# Shaping a nanobody against an SCP2 domain-containing protein

The target is an SCP2 domain-containing protein: MLTIEFPDDLISLSLYNVFNSRKDDKKFIKHAKDWNAKIVLHIEPFYPVTVIFEGSNIKFERKEYPEPDMKVKLHINTMLDIANERLNPFFAIEEGLMEIEGLGEDSGKIMRFYNIFVVSMQMIAQDPNVNYYEVNKDTR

The starting nanobody, numbered sequentially along its chain like the target: QLQLVESGGGLVQAGGSMRLSCAASGTLFFMAMGWHRQAPGKQRELVAKILEDRIDYDDSVKGRFTISRDNTKNTVYLQMNSLKVEDTAVYYCAARFLTAKDTKYWGQGTQVTVSS

Predicted starting complex, target first:
Amino acid sequence: MLTIEFPDDLISLSLYNVFNSRKDDKKFIKHAKDWNAKIVLHIEPFYPVTVIFEGSNIKFERKEYPEPDMKVKLHINTMLDIANERLNPFFAIEEGLMEIEGLGEDSGKIMRFYNIFVVSMQMIAQDPNVNYYEVNKDTR
Amino acid sequence: QLQLVESGGGLVQAGGSMRLSCAASGTLFFMAMGWHRQAPGKQRELVAKILEDRIDYDDSVKGRFTISRDNTKNTVYLQMNSLKVEDTAVYYCAARFLTAKDTKYWGQGTQVTVSS
Repeated sequence: MLTIEFPDDLISLSLYNVFNSRKDDKKFIKHAKDWNAKIVLHIEPFYPVTVIFEGSNIKFERKEYPEPDMKVKLHINTMLDIANERLNPFFAIEEGLMEIEGLGEDSGKIMRFYNIFVVSMQMIAQDPNVNYYEVNKDTR
Repeated sequence: QLQLVESGGGLVQAGGSMRLSCAASGTLFFMAMGWHRQAPGKQRELVAKILEDRIDYDDSVKGRFTISRDNTKNTVYLQMNSLKVEDTAVYYCAARFLTAKDTKYWGQGTQVTVSS
């Protein structure tokens, strides 16, 4: 069973709502369960957060972990363009619009990053029954 | 470690067709893939590259060669039509993770010989 801890900062709360909408999704569980990693996510112009995967538990911290397994940095406009399928995430990486450190050649980490972060944002942005902006407004 | 194995090379008459395959030992997801060739006494040169649906060809092969990929089989193909003697070379499959800009993996190569 996958547990996602309720966070105490606004950016992490937005990520919590995104992940929590998928907590019963088999594909999400497959990639999030039994992973141990600290992922820094910096969506400019906001502050960075760290998503912490601890086996069957996910938690968040409002800080940039000093030696994370991966760092992802992009502007909010790039994130929204990827989520709404106006920008292909592969092209975003190639053109430097989404900067990723620590992903390298690890195909398992690549697949987990894509299925946990990228797919989640795209699914919520395109689901007519989910108001992405109202979900994020709960963090304010 | 990603490993690449080419197959499909051989001898063909000018004007003929040939299809090369490149089997990868792992996922091609987030990979830029390509084919290069090296003729005797020449430097290795890019022939074709593919990233998702973004494809680029060397001018000398445009309209004759087609690169494609099958992510379910972790395989990249090079379809070569209207072959010329000048296409004679060892053909190499190449791969690069998008997030590892300096690292490129190579296959062992497959010989393509076009006879007149």

All structures and binding outcomes here are computed predictions, with no experimental measurements behind them.

## CDR3 and the target's F90, I93 and L103

Round 1. Is the nanobody likely to gain or lose affinity with A32→V in CDR1 and L98→V in CDR3?

Result: likely to gain affinity. The starting design has no reliable modelled pose, whereas this variant settles with V98 against the target's helical residues F90 and I93, and V32 just grazing target E94. A compact, branched side chain may suit that hydrophobic patch, though the two changes cannot be credited separately. Both carry forward, and this variant becomes the incumbent, the design to beat.

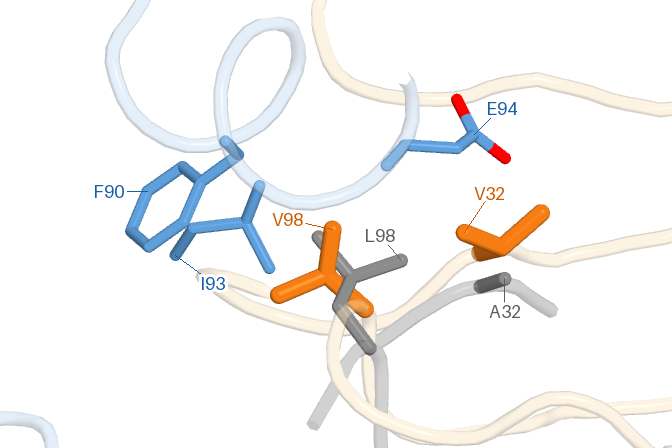
L98→V and A32→V near target F90, I93 and E94, with old side chains in gray, new ones in orange and target residues in blue. Dashes in these pictures mark polar contacts in a single prediction; a bond that most other predictions lack is treated as absent in the text.

Round 2. How does T99→V in CDR3 affect binding?

Result: unfavourably, as predicted binding suffers. In the incumbent, T99 rests against target L103, but the valine variant has no dependable pose. Valine has nearly the shape of threonine, with a methyl replacing the hydroxyl, so the hydroxyl probably matters here. T99 stays.

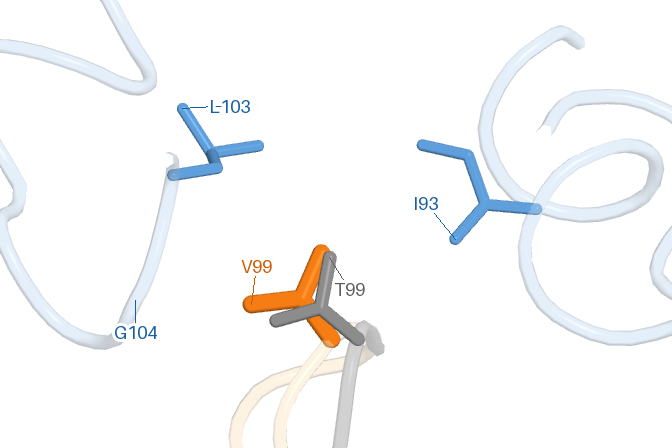
T99→V beside target I93, L103 and G104.

Round 3. Do L51→M in CDR2 and T99→L in CDR3 damage the interface?

Result: yes, binding likely suffers badly. The incumbent's L51 lies against target F90 and F91, and its T99 against target L103, while the variant cannot be placed with confidence. Flexible methionine may fit the aromatic rings less snugly, and leucine again removes the hydroxyl at binder position 99. Either could be responsible, and neither is kept.

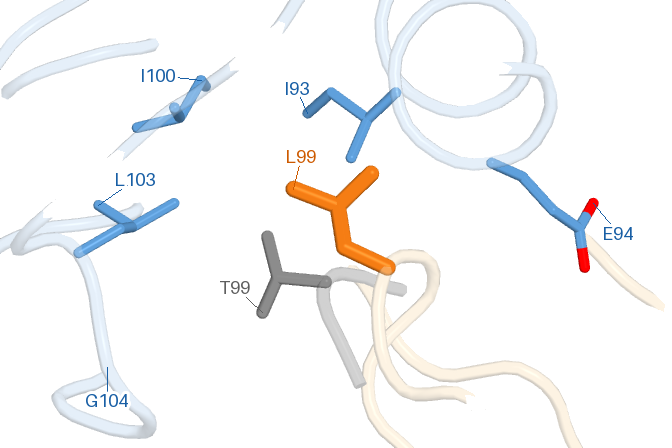
T99→L laid onto the incumbent's pose, with target I93, E94, I100, L103 and G104.

Round 4. Is binding impaired by M33→I in CDR1 and V98→L in CDR3?

Result: yes, it is predicted to be impaired. Binder M33 has no consistent contact with the target, while binder V98 sits on target F90 and I93. Like the starting design, which also has L98, this variant lacks a convincing pose. That suggests valine fits better, although M33→I could disturb the nanobody's own structure. The incumbent stands.

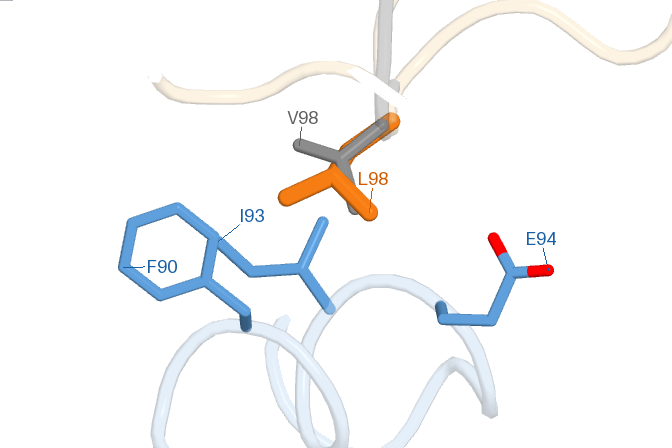
V98→L beside target F90, I93 and E94.

## CDR1 and the target's helical face

Round 5. Is F30→G in CDR1 likely to make the binder stickier?

Result: yes, likely stickier. Binder F30 leans on target F90, S107, I110 and M111, whereas glycine only brushes F90. However, the neighbouring binder residue F29 gains contact with target I110. Removing one ring and loosening the backbone may let the other ring seat better, so a side chain that touches the target widely can still be worth removing. G30 joins the incumbent.

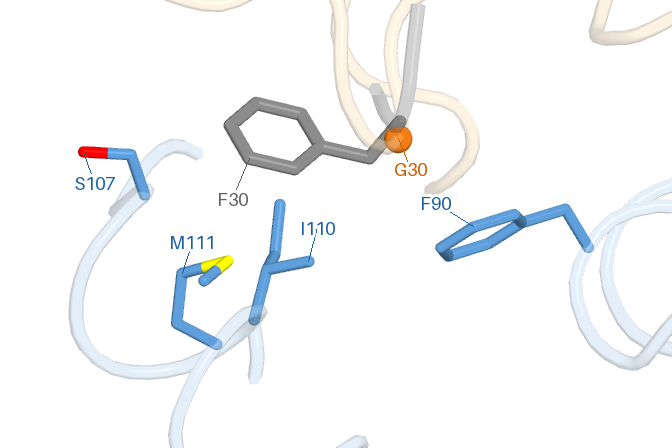
F30→G beside target F90, S107, I110 and M111.

## CDR2 and CDR3 around the target's F91 and E105

Round 6. Is affinity likely to rise or fall with L51→I and D53→V in CDR2, plus V98→N in CDR3?

Result: likely to fall sharply. In the incumbent, L51 meets target F90, F91 and E94, D53 skims target F91, and V98 covers target F90 and I93. No trustworthy pose emerges for the variant. Asparagine would put a polar amide on a greasy patch, and isoleucine branches closer to the backbone than leucine, but their separate costs are unknown. All three changes are dropped.

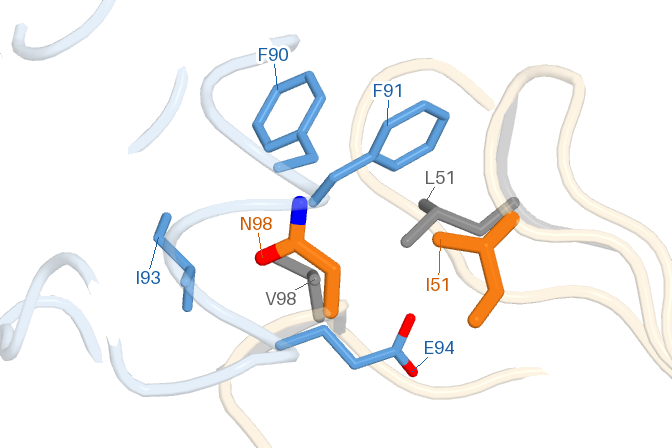
V98→N and L51→I laid onto the incumbent's pose, with target F90, F91, I93 and E94.

Round 7. What is the effect of D53→T and D56→T in CDR2, together with K104→I in CDR3?

Result: highly favourable, as predicted binding improves greatly. Binder position 53 still only skims target F91, and position 56 has no lasting contact before or after. Binder K104 touches target E105 and forms a salt bridge with it, both of which isoleucine gives up.

These local contacts do not explain the gain. Elsewhere, binder A100 now meets target G104, and binder K101 lies against target E94 and hydrogen bonds to its backbone. CDR3 may be settling differently, and shedding two aspartates may help near an acidic surface. All three changes enter the incumbent as a group.

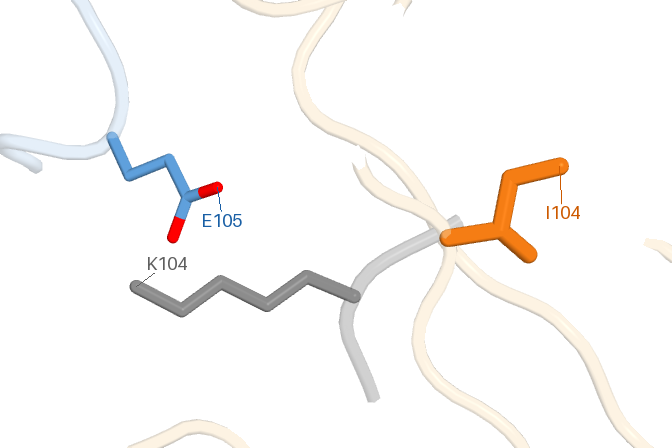
The binder's K104→I beside target E105.

## Aromatic side chains at the target's I110

Round 8. Is the interface harmed by F29→T in CDR1 with R96→Y and F97→Y in CDR3?

Result: yes, binding likely suffers. At binder position 29, threonine keeps the contacts with target F90, M111 and Y114 but loses I110. Binder R96's salt bridge to target E94 gives way to a glancing touch, while Y97 meets target E105 and I110 just as F97 does.

Binder T27 gains contacts with target S107 and M111, but L51 leaves target F90, T99 leaves target I93, and K101 loses its hydrogen bond. The missing ring and salt bridge are plausible causes. The incumbent stays.

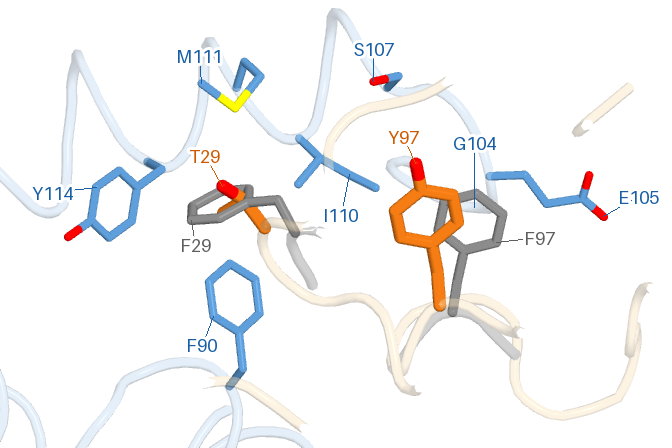
F29→T and F97→Y among target F90, G104, E105, S107, I110, M111 and Y114.

Round 9. Does F97→W in CDR3 impair binding?

Result: yes, predicted binding is severely impaired. Tryptophan retains phenylalanine's contacts with target E105 and I110 and adds G104 and S107. Meanwhile, binder A100 loses target G104, and binder K101 loses both its packing and its hydrogen bond at target E94. The larger ring seems to win its own contacts by displacing the rest of the loop. F97 is retained.

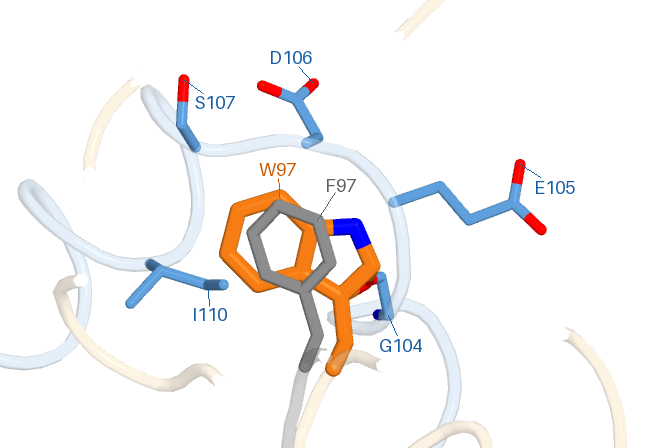
F97→W among target G104, E105, D106, S107 and I110.

## Around the target's glutamates

Round 10. Should we expect more or less affinity from V32→H in CDR1 with K101→R and T103→R in CDR3, in other words a stickier binder or not?

Result: likely far less sticky. Binder H32 hydrogen bonds to target E94, which valine only grazes. But R101 loses lysine's hold on that glutamate, and binder R103 touches target E105 without threonine's hydrogen bond.

Binder T27 and E52 pick up target M111 and N88, respectively, while binder L51, T99 and A100 lose target F90, I93 and G104. Positive charge near glutamates is apparently not enough when the side chains fit poorly. None of these changes is kept.

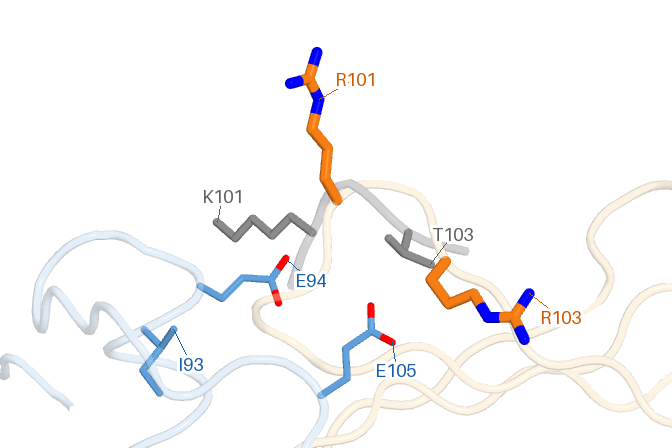
The binder's T103→R and K101→R near target I93, E94 and E105.

Round 11. Is a variant with L51→V in CDR2 and A100→D in CDR3 likely to gain or lose affinity?

Result: likely to lose a great deal. Leucine spans target F90, F91 and E94, but the shorter valine reaches only F90. Alanine fits against target G104 and E105, whereas aspartate brings a negative charge close to E105.

Binder K49 gains a salt bridge to target E94, and binder E52 shifts from target F91 to N88. Binder K101 and Y105 lose their packing on target E94 and E105. Charge repulsion and thinner hydrophobic cover may both contribute, and the incumbent remains.

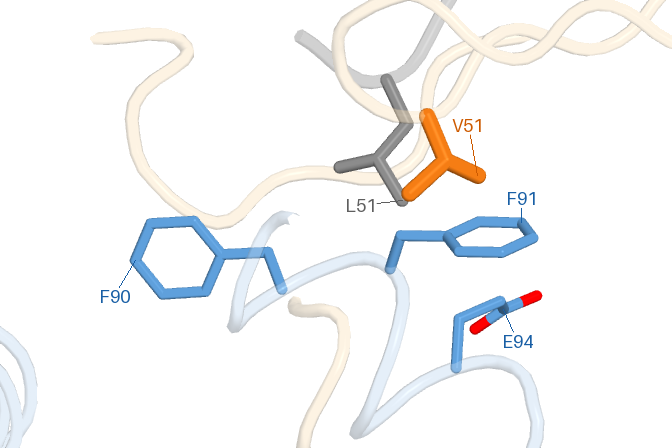
L51→V beside target F90, F91 and E94.

Round 12. How do T99→Q and T103→Y, both in CDR3, affect binding?

Result: unfavourably, with weaker binding predicted. In the current incumbent, T99 touches target I93 and L103 and hydrogen bonds to the backbone of target G104. Glutamine preserves all of this except the I93 contact. Tyrosine gives up binder T103's hydrogen bond and packing with target E105.

Binder F97 gains target D106 and S107, and binder I104 reaches target E105, but A100 slips off target G104 and K101 off target E94. Short polar side chains appear to suit this loop better. Both threonines stay.

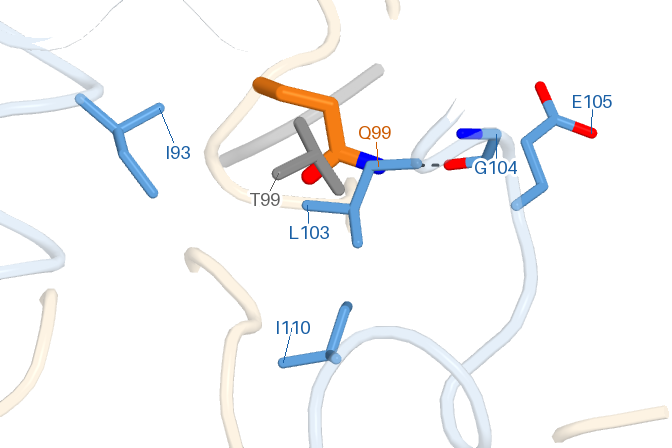
T99→Q among target I93, L103, G104, E105 and I110.

## The target's aromatic patch and G104 loop

Round 13. Would F29→Y in CDR1 and R54→S in CDR2 damage the interface?

Result: yes, binding likely suffers greatly. Binder F29 nestles among target F90, I110, M111 and Y114, but tyrosine keeps only M111, perhaps because its hydroxyl is hard to bury there. Binder S54 still touches target F91 but lacks arginine's salt bridge to target E95. Binder E52 also moves from target F91 to N88. Either change could drive the loss, and both are discarded.

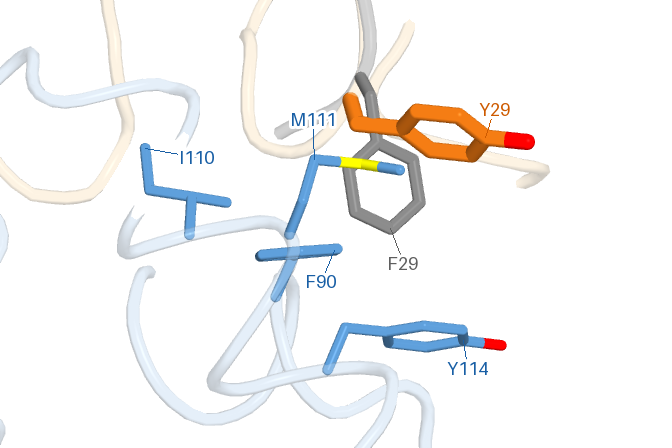
F29→Y among target F90, I110, M111 and Y114.

Round 14. Is binding impaired by T53→D in CDR2 with T99→V and A100→S in CDR3?

Result: yes, it is predicted to be heavily impaired. Binder position 53 skims target F91 either way. Valine keeps threonine's contacts with target I93 and L103, but the hydrogen bond to target G104 disappears, supporting the suspicion raised in round 2. Serine trades alanine's packing on target G104 and E105 for a hydrogen bond to E105.

Binder F97 gains target S107, while K101 no longer rests on target E94. The restored negative charge may add to the cost. The incumbent holds.

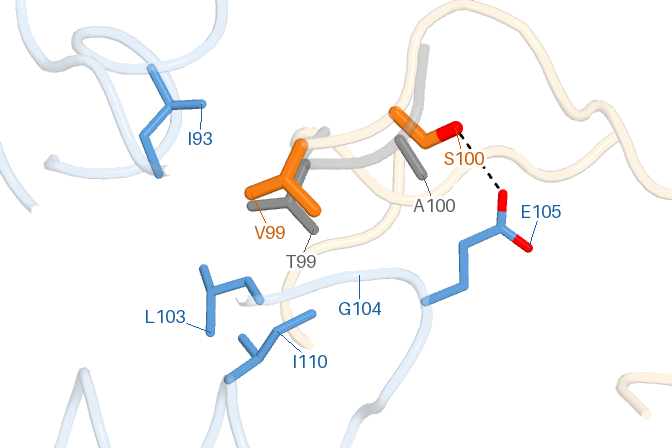
T99→V and A100→S near target I93, L103, G104, E105 and I110.

Round 15. Are F29→W and V32→K in CDR1, with T99→I in CDR3, likely to make the binder stickier?

Result: no, likely much less sticky. The variant has no reliable pose, so any explanation rests on the incumbent's contacts. Tryptophan may crowd F29's site among target F90, I110, M111 and Y114. Lysine puts a long, charged chain where valine scarcely meets target E94, and isoleucine removes the hydroxyl near target G104. None carries forward.

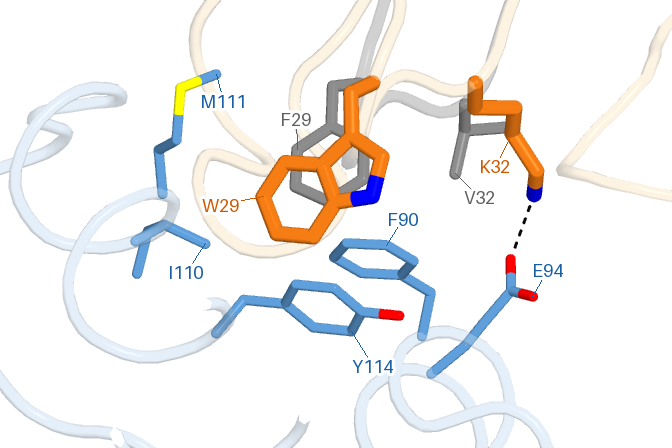
F29→W and V32→K near target F90, E94, I110, M111 and Y114.

## The interface as a whole

The best design is the incumbent from round 7. It carries F30→G, A32→V, D53→T, D56→T, L98→V and K104→I, has a confidently modelled interface, and is predicted to bind far better than the start.

Its sequence is: QLQLVESGGGLVQAGGSMRLSCAASGTLFGMVMGWHRQAPGKQRELVAKILETRITYDDSVKGRFTISRDNTKNTVYLQMNSLKVEDTAVYYCAARFVTAKDTIYWGQGTQVTVSS

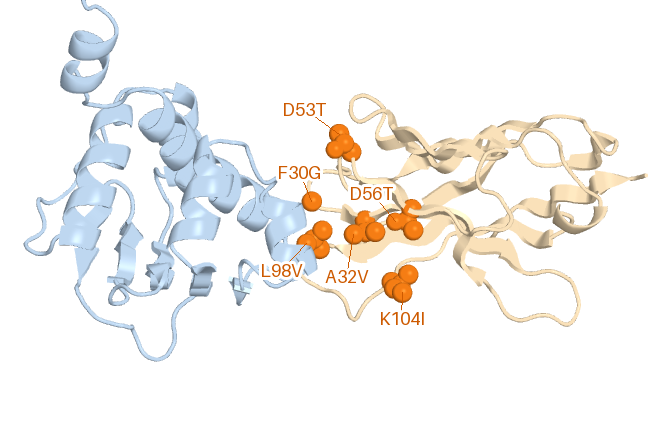
The whole final complex, with the target in pale blue, the binder in pale orange and side chains that differ from the start as orange spheres.

The predictions favor closely fitted hydrophobic side chains against this target's helices. On the binder, that means phenylalanine at 29 for target F90, I110, M111 and Y114, leucine at 51 for target F90 and F91, phenylalanine at 97 for target E105 and I110, and valine at 98 for target F90 and I93. Binder E52 adds cover over target F90 and F91, and glycine is preferred to phenylalanine at binder position 30.

Around this core, they favor precisely placed polar groups. Binder R54 and R96 form salt bridges with target E95 and E94, respectively. Binder T99 and K101 hydrogen bond to the target backbone at G104 and E94, while binder T103 and Y105 hydrogen bond to target E105, with the binder's small A100 tucked alongside.

The clearest things to avoid on the binder are tryptophan at 97 and valine at 99, each tested alone. Combined changes also argue, less directly, against other replacements for T99, replacing F29 or L51, leucine or asparagine at 98, aspartate at 100, bulky residues at 103 and losing either arginine's salt bridge. Overall, the predictions favor keeping the whole of CDR3 seated over adding contacts at any single position.